Designing an antibody against Caballeronia GcvH

An aspartate sits on a strand of the glycine cleavage system protein GcvH, from an unclassified Caballeronia, and both chains of an antibody Fv reach toward it. This protein is our target. Every structure and every verdict on binding here comes from prediction, and nothing has been measured.

The target sequence is: MDFPQELRYTASHEWIRVEPDGIAAIGLTSHAGEALGDIVFVELPNVGADVTAGLACALVESVKAASDIYAPLTGKVTAINETVKNSPDTMMEAPYENWLFKISFDGEQQLAPLLSADDYAHGLE

The starting antibody is: VH: QVQLQQSGPEDVKPGASVKISCKASGYSVTNDLHIWNWVKQSPGKGLEWLAHITNFGVTTYNPSLKSRATLTVDKSSSTVYLELRSLTSEDSSVYYCAREVLLGFTIIMEYWGQGTTVTVSS VL: DIVMTQTPSSLPVSLGDQASISCRSSQSLSNSVVKNRLEWYLQKPGQSPKLLIYKASNRLSGVPDRFSGSGSGTDFTLKISRVEAEDLGIYYCFQKFSVPLTFGAGTKLELK

Predicted structure:
């Protein structure tokens, strides 16, 4: 299973794409999508909400299970993906393009704990 | 299984600092998040969450620490440290470290150290 | 800070009794996205705390089915249908909804 090398990862199966101006896009890895199966529902945080690294801030539900989505960074939600919210069943068709929400965060040191694709893949073994 | 071993008891004077360690041993399991928590237990006051730190150093502190605490992690030795400064008798407590795992899709504090007793007495 | 109020502070029982412990939070442990971020822990004398229940009602693997958690919003309950000797100790509720994370003051389950 291939994981994009340009992304960062959490051990709880979130991926992070760093964007300009201290913004990060957050999504769910293909591995988590395979474990969940068919996605039927997504709850995303409100734009403007504060999130804390390591605390739950979103929810994904499949026919089999509900998955908490944990914030990988401490910051403020700046955007949600309305397309994914409205059509959650298509989320895993392109999991690394279908971001869930975006966070504005301070301090590049927050990125240091995030896993590389290789380290994330090794944690799955 | 991961096992957490904490450093031994500390007897210190008011105003001093203490640095407590918590070392993970055993083999790492796939659901181990490498996220550490510190929890304080004082006589008669129960449990108080102090802070958490990720394996790479991102920290969140309880404001009750009043900037007197520093958490650090040494990844090469799988050891987390809690440093407490400017100690008073109110800091006399047992300090636990706990390590988080992903259970299915929910984070829980599954592994706990044995506790470290800190006694602050004049 | 979210204040967690447990009642009773001490609960004397006979073995085989049903026990009920209440935990009330000063604000909801749910919002539109995350639900019921309440945990129950048991601490036996001389031991570290051990998780029993997460997300208000989910038993951790290995926890006997005589333990049940219920409630939502601000009001939560832990029930033990038939108390056994190994259940004695101090029970803590814990909110994992917002920082600082906070525990209740504890309920000591003890023999009469």
């Amino acid at each position: 299973m291939d994981f994009p090398q340009e992304l960062r990862y959490t051990a709880s199966h979130e991926w992070i794409r760093v964007e300009p101006d201290g913004i990060a896009a957050i999504g769910l890895t293909s591995h988590a999508g395979e474990a969940l199966g068919d996605i039927v529902f997504v709850e995303l945080p409100n734009v403007g909400a504060d999130v804390t690294a390591g605390l739950a801030c979103a929810l994904v539900e499949s026919v089999k299970a509900a998955s908490d989505i944990y914030a990988p960074l401490t910051g403020k939600v700046t955007a949600i993906n309305e397309t994914v919210k409205n059509s959650p069943d298509t989320m895993m068709e392109a999991p690394y393009e279908n971001w869930l929400f975006k966070i504005s965060f301070d301090g590049e040191q927050q990125l240091a704990p995030l896993l590389s694709a290789d380290d994330y893949a090794h944690g799955l073994e | 299984q991961v096992q957490l071993q904490q450093s031994g008891p500390e007897d210190v004077k008011p105003g001093a600092s203490v640095k407590i360690s918590c070392k993970a041993s055993g083999y790492s399991v796939t659901n181990d998040l490498h996220i550490w928590n510190w929890v304080k237990q004082s006589p008669g006051k129960g449990l108080e969450w102090l802070a958490h730190i990720t394996n790479f150093g991102v920290t969140t502190y309880n404001p009750s620490l009043k900037s007197r605490a520093t958490l650090t992690v040494d990844k090469s030795s799988s050891t987390v440290y809690l440093e407490l400064r400017s100690l008073t008798s109110e800091d006399s407590s047992v300090y636990y470290c706990a390590r988080e795992v992903l259970l299915g899709f929910t984070i829980i504090m599954e592994y706990w150290g044995q506790g470290t007793t800190v006694t602050v007495s004049s | 800070d979210i204040v967690m109020t447990q009642t009773p502070s001490s609960l004397p029982v006979s073995l085989g009794d049903q026990a009920s412990i209440s935990c009330r939070s000063s604000q909801s442990l749910s919002n539109s996205v995350v639900k019921n971020r309440l945990e129950w822990y048991l601490q036996k004398p001389g031991q570290s705390p051990k998780l029993l229940i997460y997300k208000a009602s989910n038993r951790l693997s290995g926890v006997p089915d005589r333990f049940s958690g219920s409630g939502s919003g601000t009001d939560f309950t832990l029930k033990i249908s038939r108390v056994e000797a190994e259940d004695l100790g101090i029970y803590y509720c814990f909110q994992k909804f917002s920082v600082p994370l906070t525990f209740g003051a504890g309920t000591k389950l003890e023999l009469k």

Residues are numbered sequentially along each chain, without an antibody numbering scheme. H: marks the heavy chain and L: the light chain, and residues with no prefix belong to the target.

That aspartate is Asp68. At the start it forms salt bridges with L:Arg37 and L:Lys55 and hydrogen bonds with CDR-H3, which also lies against Leu36, Ser67 and Tyr70. CDR-H1 meets the loop bearing Ala11 and Ser12, CDR-H2 spans Ala53, Gln110 and Pro113, and CDR-L1 rests near Glu43 and Ala58. Each design is compared with the baseline, meaning the best design so far.

Does H:L33P, in CDR-H1, gain or lose predicted affinity relative to the starting antibody? It gains, and becomes the baseline. The leucine packs against Ala11 and Ser12, whereas the proline keeps no consistent contact with the target in this model. The contacts therefore do not explain the gain. Proline restricts the backbone, so one possibility is that it holds the loop in a shape suited to binding.

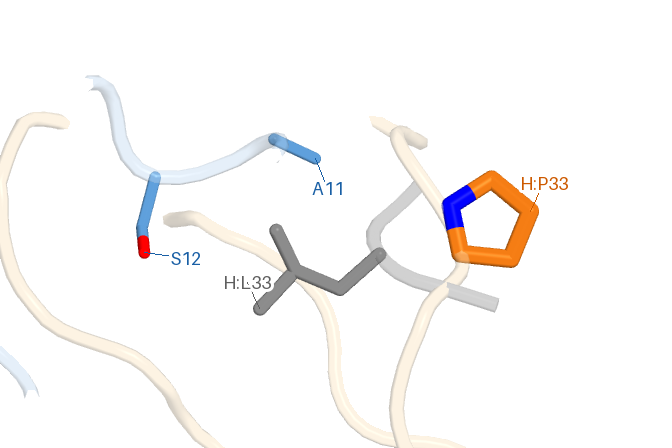
H:L33P beside Ala11 and Ser12, with the old side chain in gray, the new one in orange and target residues in blue. Each close-up shows one of several predicted models, with close polar atoms joined by dashes; the discussion ignores those that don't recur across predictions.

Can you tell whether H:V58Y, in CDR-H2, improves or worsens modelled binding? Neither; it looks neutral, and the baseline stays. Valine packs against Ala53, Gln110 and Pro113. Tyrosine keeps that packing and adds hydrogen bonds to Thr74 and Gln110. Why no reward? Polar groups give up bonds to water when they pair with each other, and the exchange here may be roughly even.

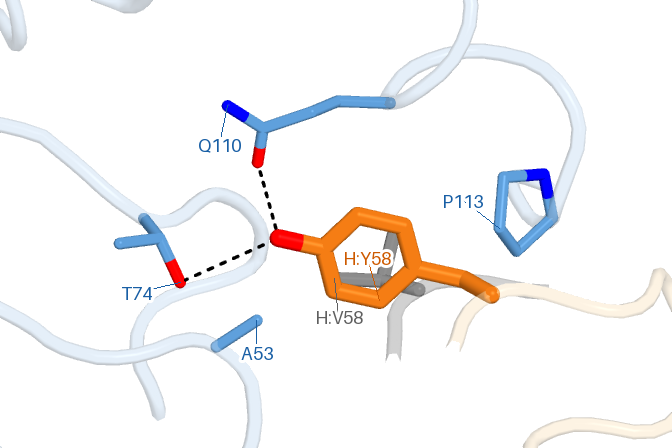
H:V58Y with Ala53, Thr74, Gln110 and Pro113 of the target.

Is H:I107R, in CDR-H3, predicted to be the better binder? No, it is predicted to be worse, and we keep isoleucine. Both residues pack on Tyr70 and hold it through a backbone hydrogen bond, so the contacts leave the loss unexplained. Arginine's broad guanidinium group may be awkward to accommodate here, though that is only an inference.

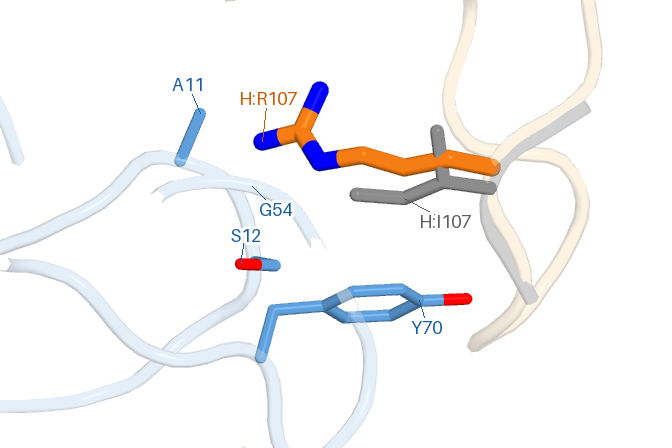
H:I107R with Ala11, Ser12, Gly54 and Tyr70 of the target.

How would you call the prediction for H:I35F, in CDR-H1: better, worse or a tie? A tie, so isoleucine stays. It packs on Gly54, and the larger phenylalanine reaches Ala53 as well. These small loop residues offer a ring little to nestle into, which may be why the extra reach brings no advantage.

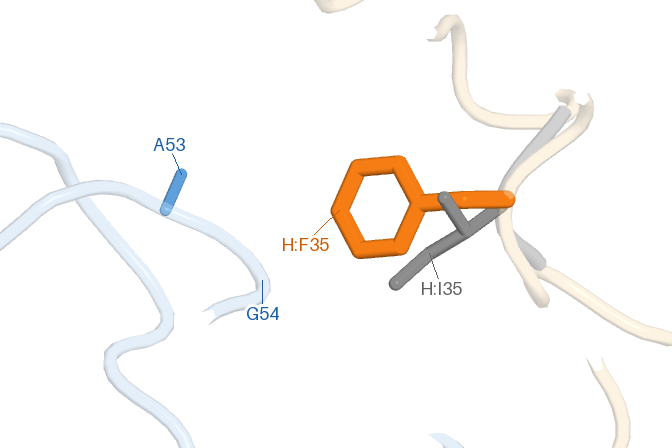
H:I35F with Ala53 and Gly54 of the target.

Is predicted binding preserved with H:F56T, in CDR-H2? Yes, essentially preserved, and the baseline is unchanged. Phenylalanine packs against Pro113, and the much smaller threonine does too. Aromatic rings often sit well on proline, but this contact apparently does not depend on one.

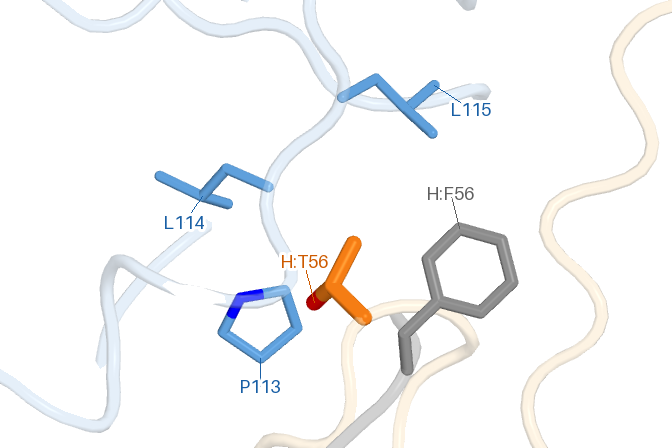
H:F56T with Pro113, Leu114 and Leu115 of the target.

What does H:T106G, in CDR-H3, do to expected affinity, raise it or lower it? It lowers it greatly, and is set aside. Threonine hydrogen bonds to Asp68, while glycine only grazes Asp68 and Tyr70. Elsewhere H:Pro33 picks up Ser12 and H:Phe56 picks up Ala11, without making up the difference. A hydroxyl is a good partner for a carboxylate, and losing that bond is a likely cause. Glycine may also loosen the loop, and this substitution cannot separate the two effects.

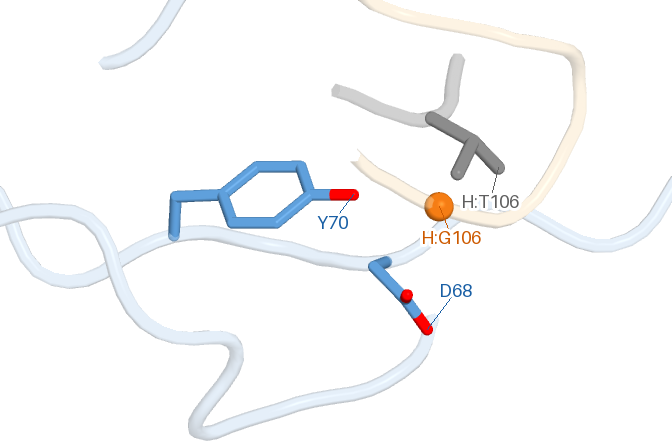
H:T106G with Asp68 and Tyr70 of the target.

Does L:L101I, in CDR-L3, improve or worsen binding in the model? It worsens it, so leucine remains. The leucine just brushes Leu55, and isoleucine has no lasting target contact, although H:Asn31 now packs on Ala11. So faint a contact is a thin explanation. Isoleucine branches closer to the backbone, which might disturb the loop or its fit against the heavy chain.

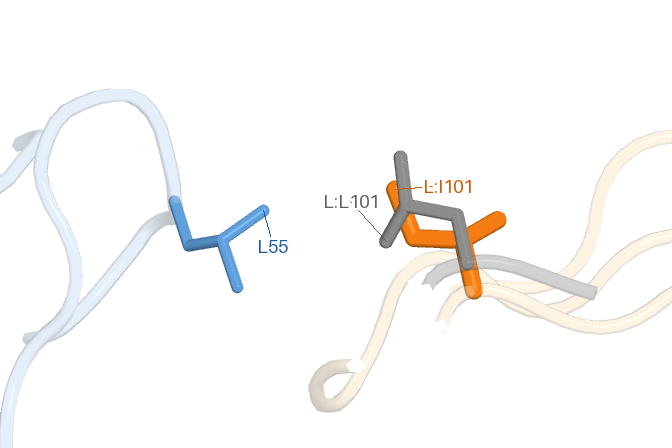
L:L101I with Leu55 of the target.

Should we expect H:G57I, in CDR-H2, to bind better? No, it is predicted to be comparable, and is not carried forward. Glycine hardly meets Pro113, whereas isoleucine packs on both Pro113 and Gln109. Across the interface, however, L:Val34 loses its packing on Cys57. The changes may offset each other, or neither may matter much.

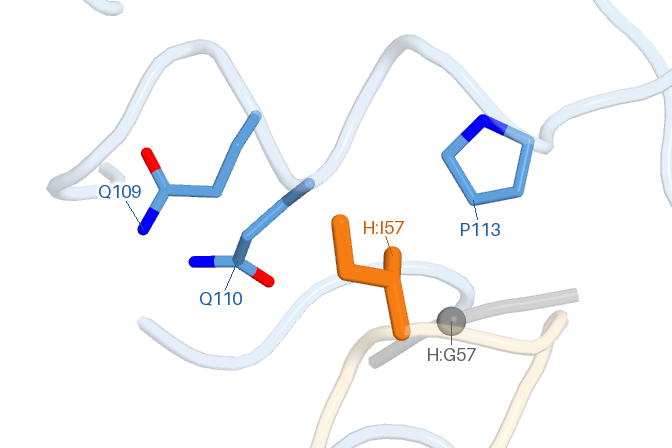
H:G57I with Gln109, Gln110 and Pro113 of the target.

Better, worse or tied: where does the prediction put H:F105I, in CDR-H3? Far worse, and the baseline holds. Phenylalanine packs against Leu36 on a helix and against Ala65 and Ser67 on a strand, while its backbone hydrogen bonds to the backbone of Asp68. With isoleucine, the antibody cannot be placed reliably on the target, so we have no new contacts to read. The broad ring plausibly fills this space and steadies the backbone pairing in a way that a shorter, branched side chain cannot.

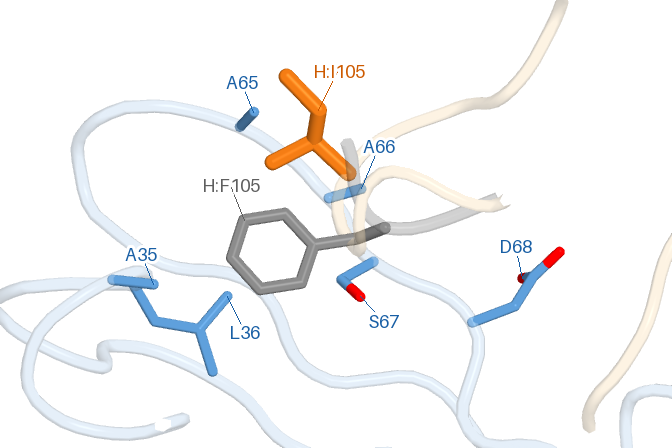
H:F105I with Ala35, Leu36, Ala65, Ala66, Ser67 and Asp68 of the target.

Does modelled binding hold up with H:N55Y, in CDR-H2? No, it is reduced, and asparagine stays. The asparagine makes only glancing contact with Pro113, while tyrosine packs on Leu115. A ring against a leucine sounds attractive, so the new contact does not account for the result. Perhaps the loop needs asparagine's backbone preferences, or has little room for the bulk.

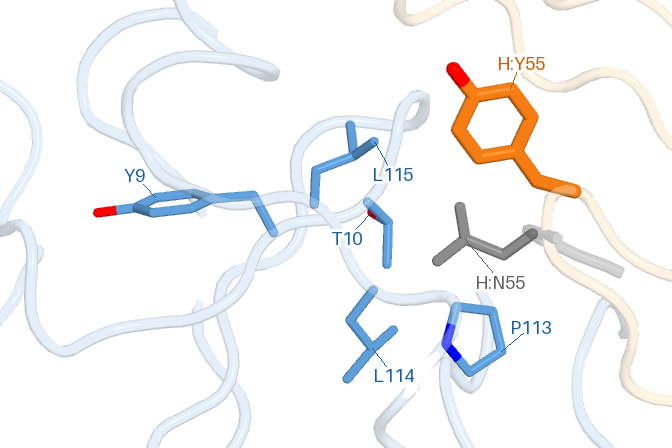
H:N55Y with Tyr9, Thr10, Pro113, Leu114 and Leu115 of the target.

Would you expect H:F105L to gain or lose affinity against the baseline? It is predicted to lose a great deal, and phenylalanine is retained. In place of the packing on Leu36, Ala65 and Ser67 and the backbone bond to Asp68, we again get no trustworthy arrangement of the complex. Leucine and isoleucine are both hydrophobic but branch differently. Their shared outcome suggests that the ring's size and flat shape matter, beyond its greasiness.

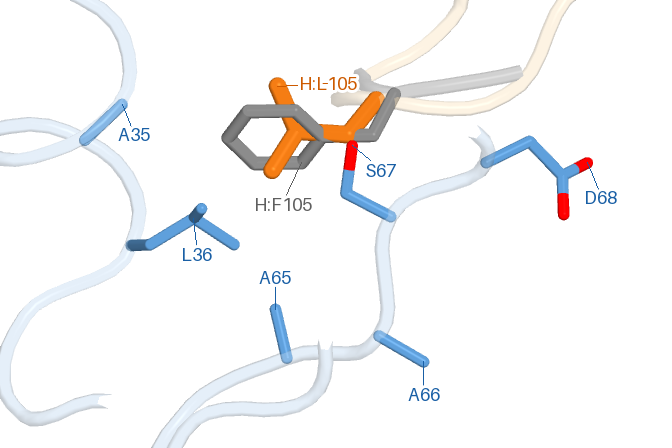
H:F105L with Ala35, Leu36, Ala65, Ala66, Ser67 and Asp68 of the target.

Does H:L102K, also in CDR-H3, help or harm computed binding? It harms it severely, and we keep leucine. The leucine packs on Ser12, and with lysine the model finds no dependable binding position. That modest contact hardly explains so large a loss. Leucine may also support the fold of CDR-H3, or occupy a sheltered spot where a charge is costly.

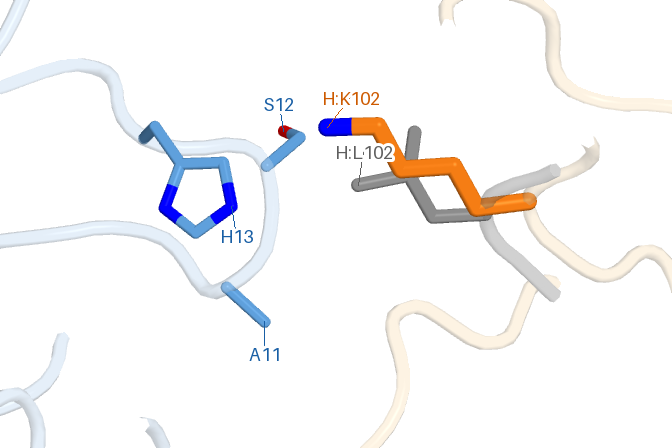
H:L102K with Ala11, Ser12 and His13 of the target.

Is H:V58T predicted to outdo the baseline? No, the two come out about level, and valine stays. Threonine has nearly the same shape, with a hydroxyl in place of a methyl. Packing on Ala53, Gln110 and Pro113 gives way to light touches on Ala53, Thr74 and Gln110. Since tyrosine adds contacts and threonine weakens them, both without clear effect, this position seems tolerant.

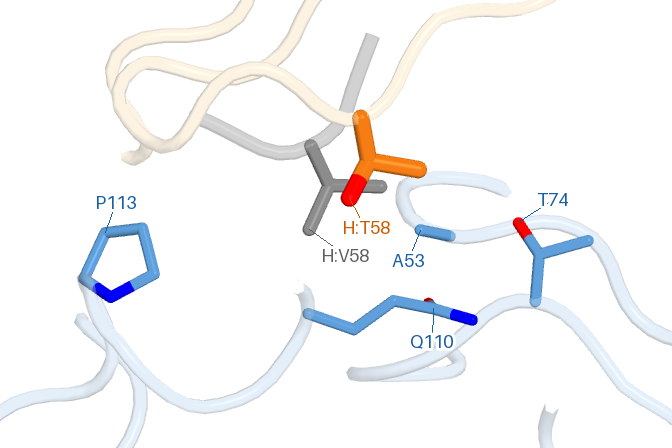
H:V58T with Ala53, Thr74, Gln110 and Pro113 of the target.

Which verdict does the prediction give H:T54P, in CDR-H2: better, worse or a tie? Better, and it joins H:L33P in the baseline. Threonine only skims Ala53, Gly54 and Pro113, whereas proline packs on Ala53 and Gly54. Nearby, H:His52 gains packing on Gly54 and Leu55, and H:Pro33 meets Ser12. Meanwhile H:Phe56 leaves Pro113 and L:Val34 leaves Cys57. A reasonable reading is that the rigid, nonpolar proline settles CDR-H2 against the loop from Ala53 to Leu55, where small side chains allow a close approach.

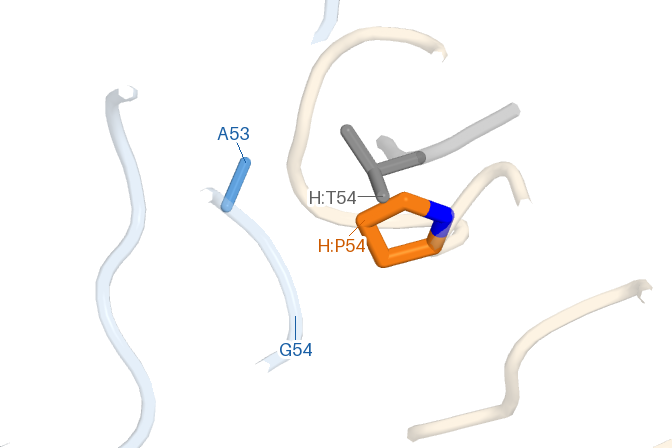
H:T54P with Ala53 and Gly54 of the target.

Is expected binding maintained with L:V33I, in CDR-L1? No, it falls, and the baseline keeps valine. Valine packs on Glu43 and Ala58, and isoleucine extends this to Leu44 and Pro45. The wider contact does not explain a loss. The extra carbon may crowd a surface that valine already fits.

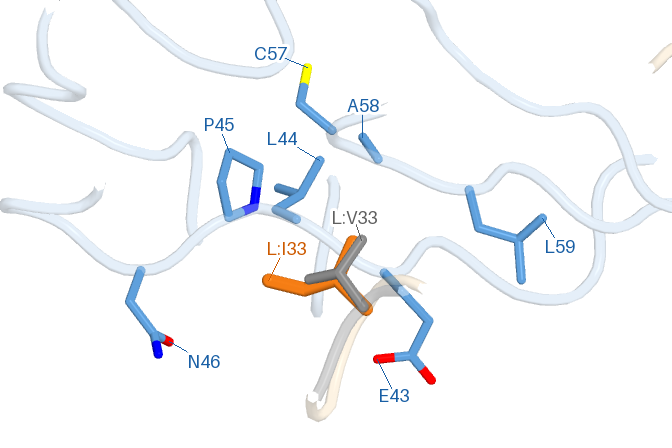
L:V33I with Glu43, Leu44, Pro45, Asn46, Cys57, Ala58 and Leu59 of the target.

Does H:I107K, in CDR-H3, gain or lose predicted affinity relative to the baseline? It gains, and is carried forward. Like isoleucine, lysine packs on Tyr70 and makes the backbone hydrogen bond to it. The differences lie elsewhere: H:Asn31 gains a hydrogen bond to the backbone of Asp119, H:Phe56 moves from Thr10 and Gly54 onto Leu115, and H:Pro54 loses its packing on Ala53. Positive charge alone is an unlikely explanation, since arginine fared worse with the same Tyr70 contacts. The slimmer lysine may allow a favorable shift of the heavy chain. But arginine was tried before H:T54P was present, so the comparison is imperfect.

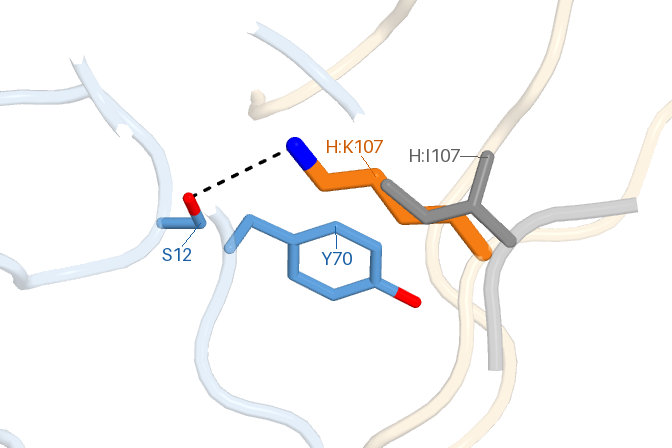
H:I107K with Ser12 and Tyr70 of the target.

The best design overall is H:L33P/H:T54P/H:I107K. It is predicted to bind far better than the starting antibody, and its interface is modelled with confidence.

Its sequence is: VH: QVQLQQSGPEDVKPGASVKISCKASGYSVTNDPHIWNWVKQSPGKGLEWLAHIPNFGVTTYNPSLKSRATLTVDKSSSTVYLELRSLTSEDSSVYYCAREVLLGFTKIMEYWGQGTTVTVSS VL: DIVMTQTPSSLPVSLGDQASISCRSSQSLSNSVVKNRLEWYLQKPGQSPKLLIYKASNRLSGVPDRFSGSGSGTDFTLKISRVEAEDLGIYYCFQKFSVPLTFGAGTKLELK

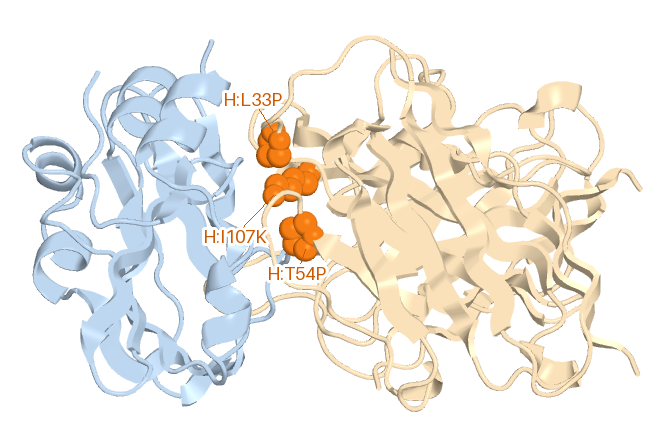
The whole final complex, with the target in pale blue, the antibody in pale orange and the side chains that differ from the start as orange spheres.

So what does this target want from a binder? Above all, the predictions favor a CDR-H3 laid along the strand bearing Asp68 and Tyr70. They favor an aromatic ring at H:105 against Leu36, Ala65 and Ser67, a hydrogen-bonding threonine at H:106 for Asp68, and a nonpolar leucine at H:102. At H:107 they prefer lysine beside Tyr70, for uncertain reasons. The salt bridges from L:Arg37 and L:Lys55 to Asp68 persist in the final model, though their worth is untested.

Around that core, the predictions favor prolines at H:33 and H:54, probably to shape the loops facing Ala11 and Ser12 and facing Gly54. They also favor keeping valine at L:33, leucine at L:101 and asparagine at H:55. Positions H:35, H:56, H:57 and H:58 tolerate the substitutions tried without benefiting from them. The changes to avoid most are a smaller aliphatic residue at H:105, glycine at H:106 and lysine at H:102, followed by arginine at H:107. Nor do the predictions favor adding bulk merely to touch more of the target, since larger side chains at H:55 and L:33 reach further and are expected to bind less well.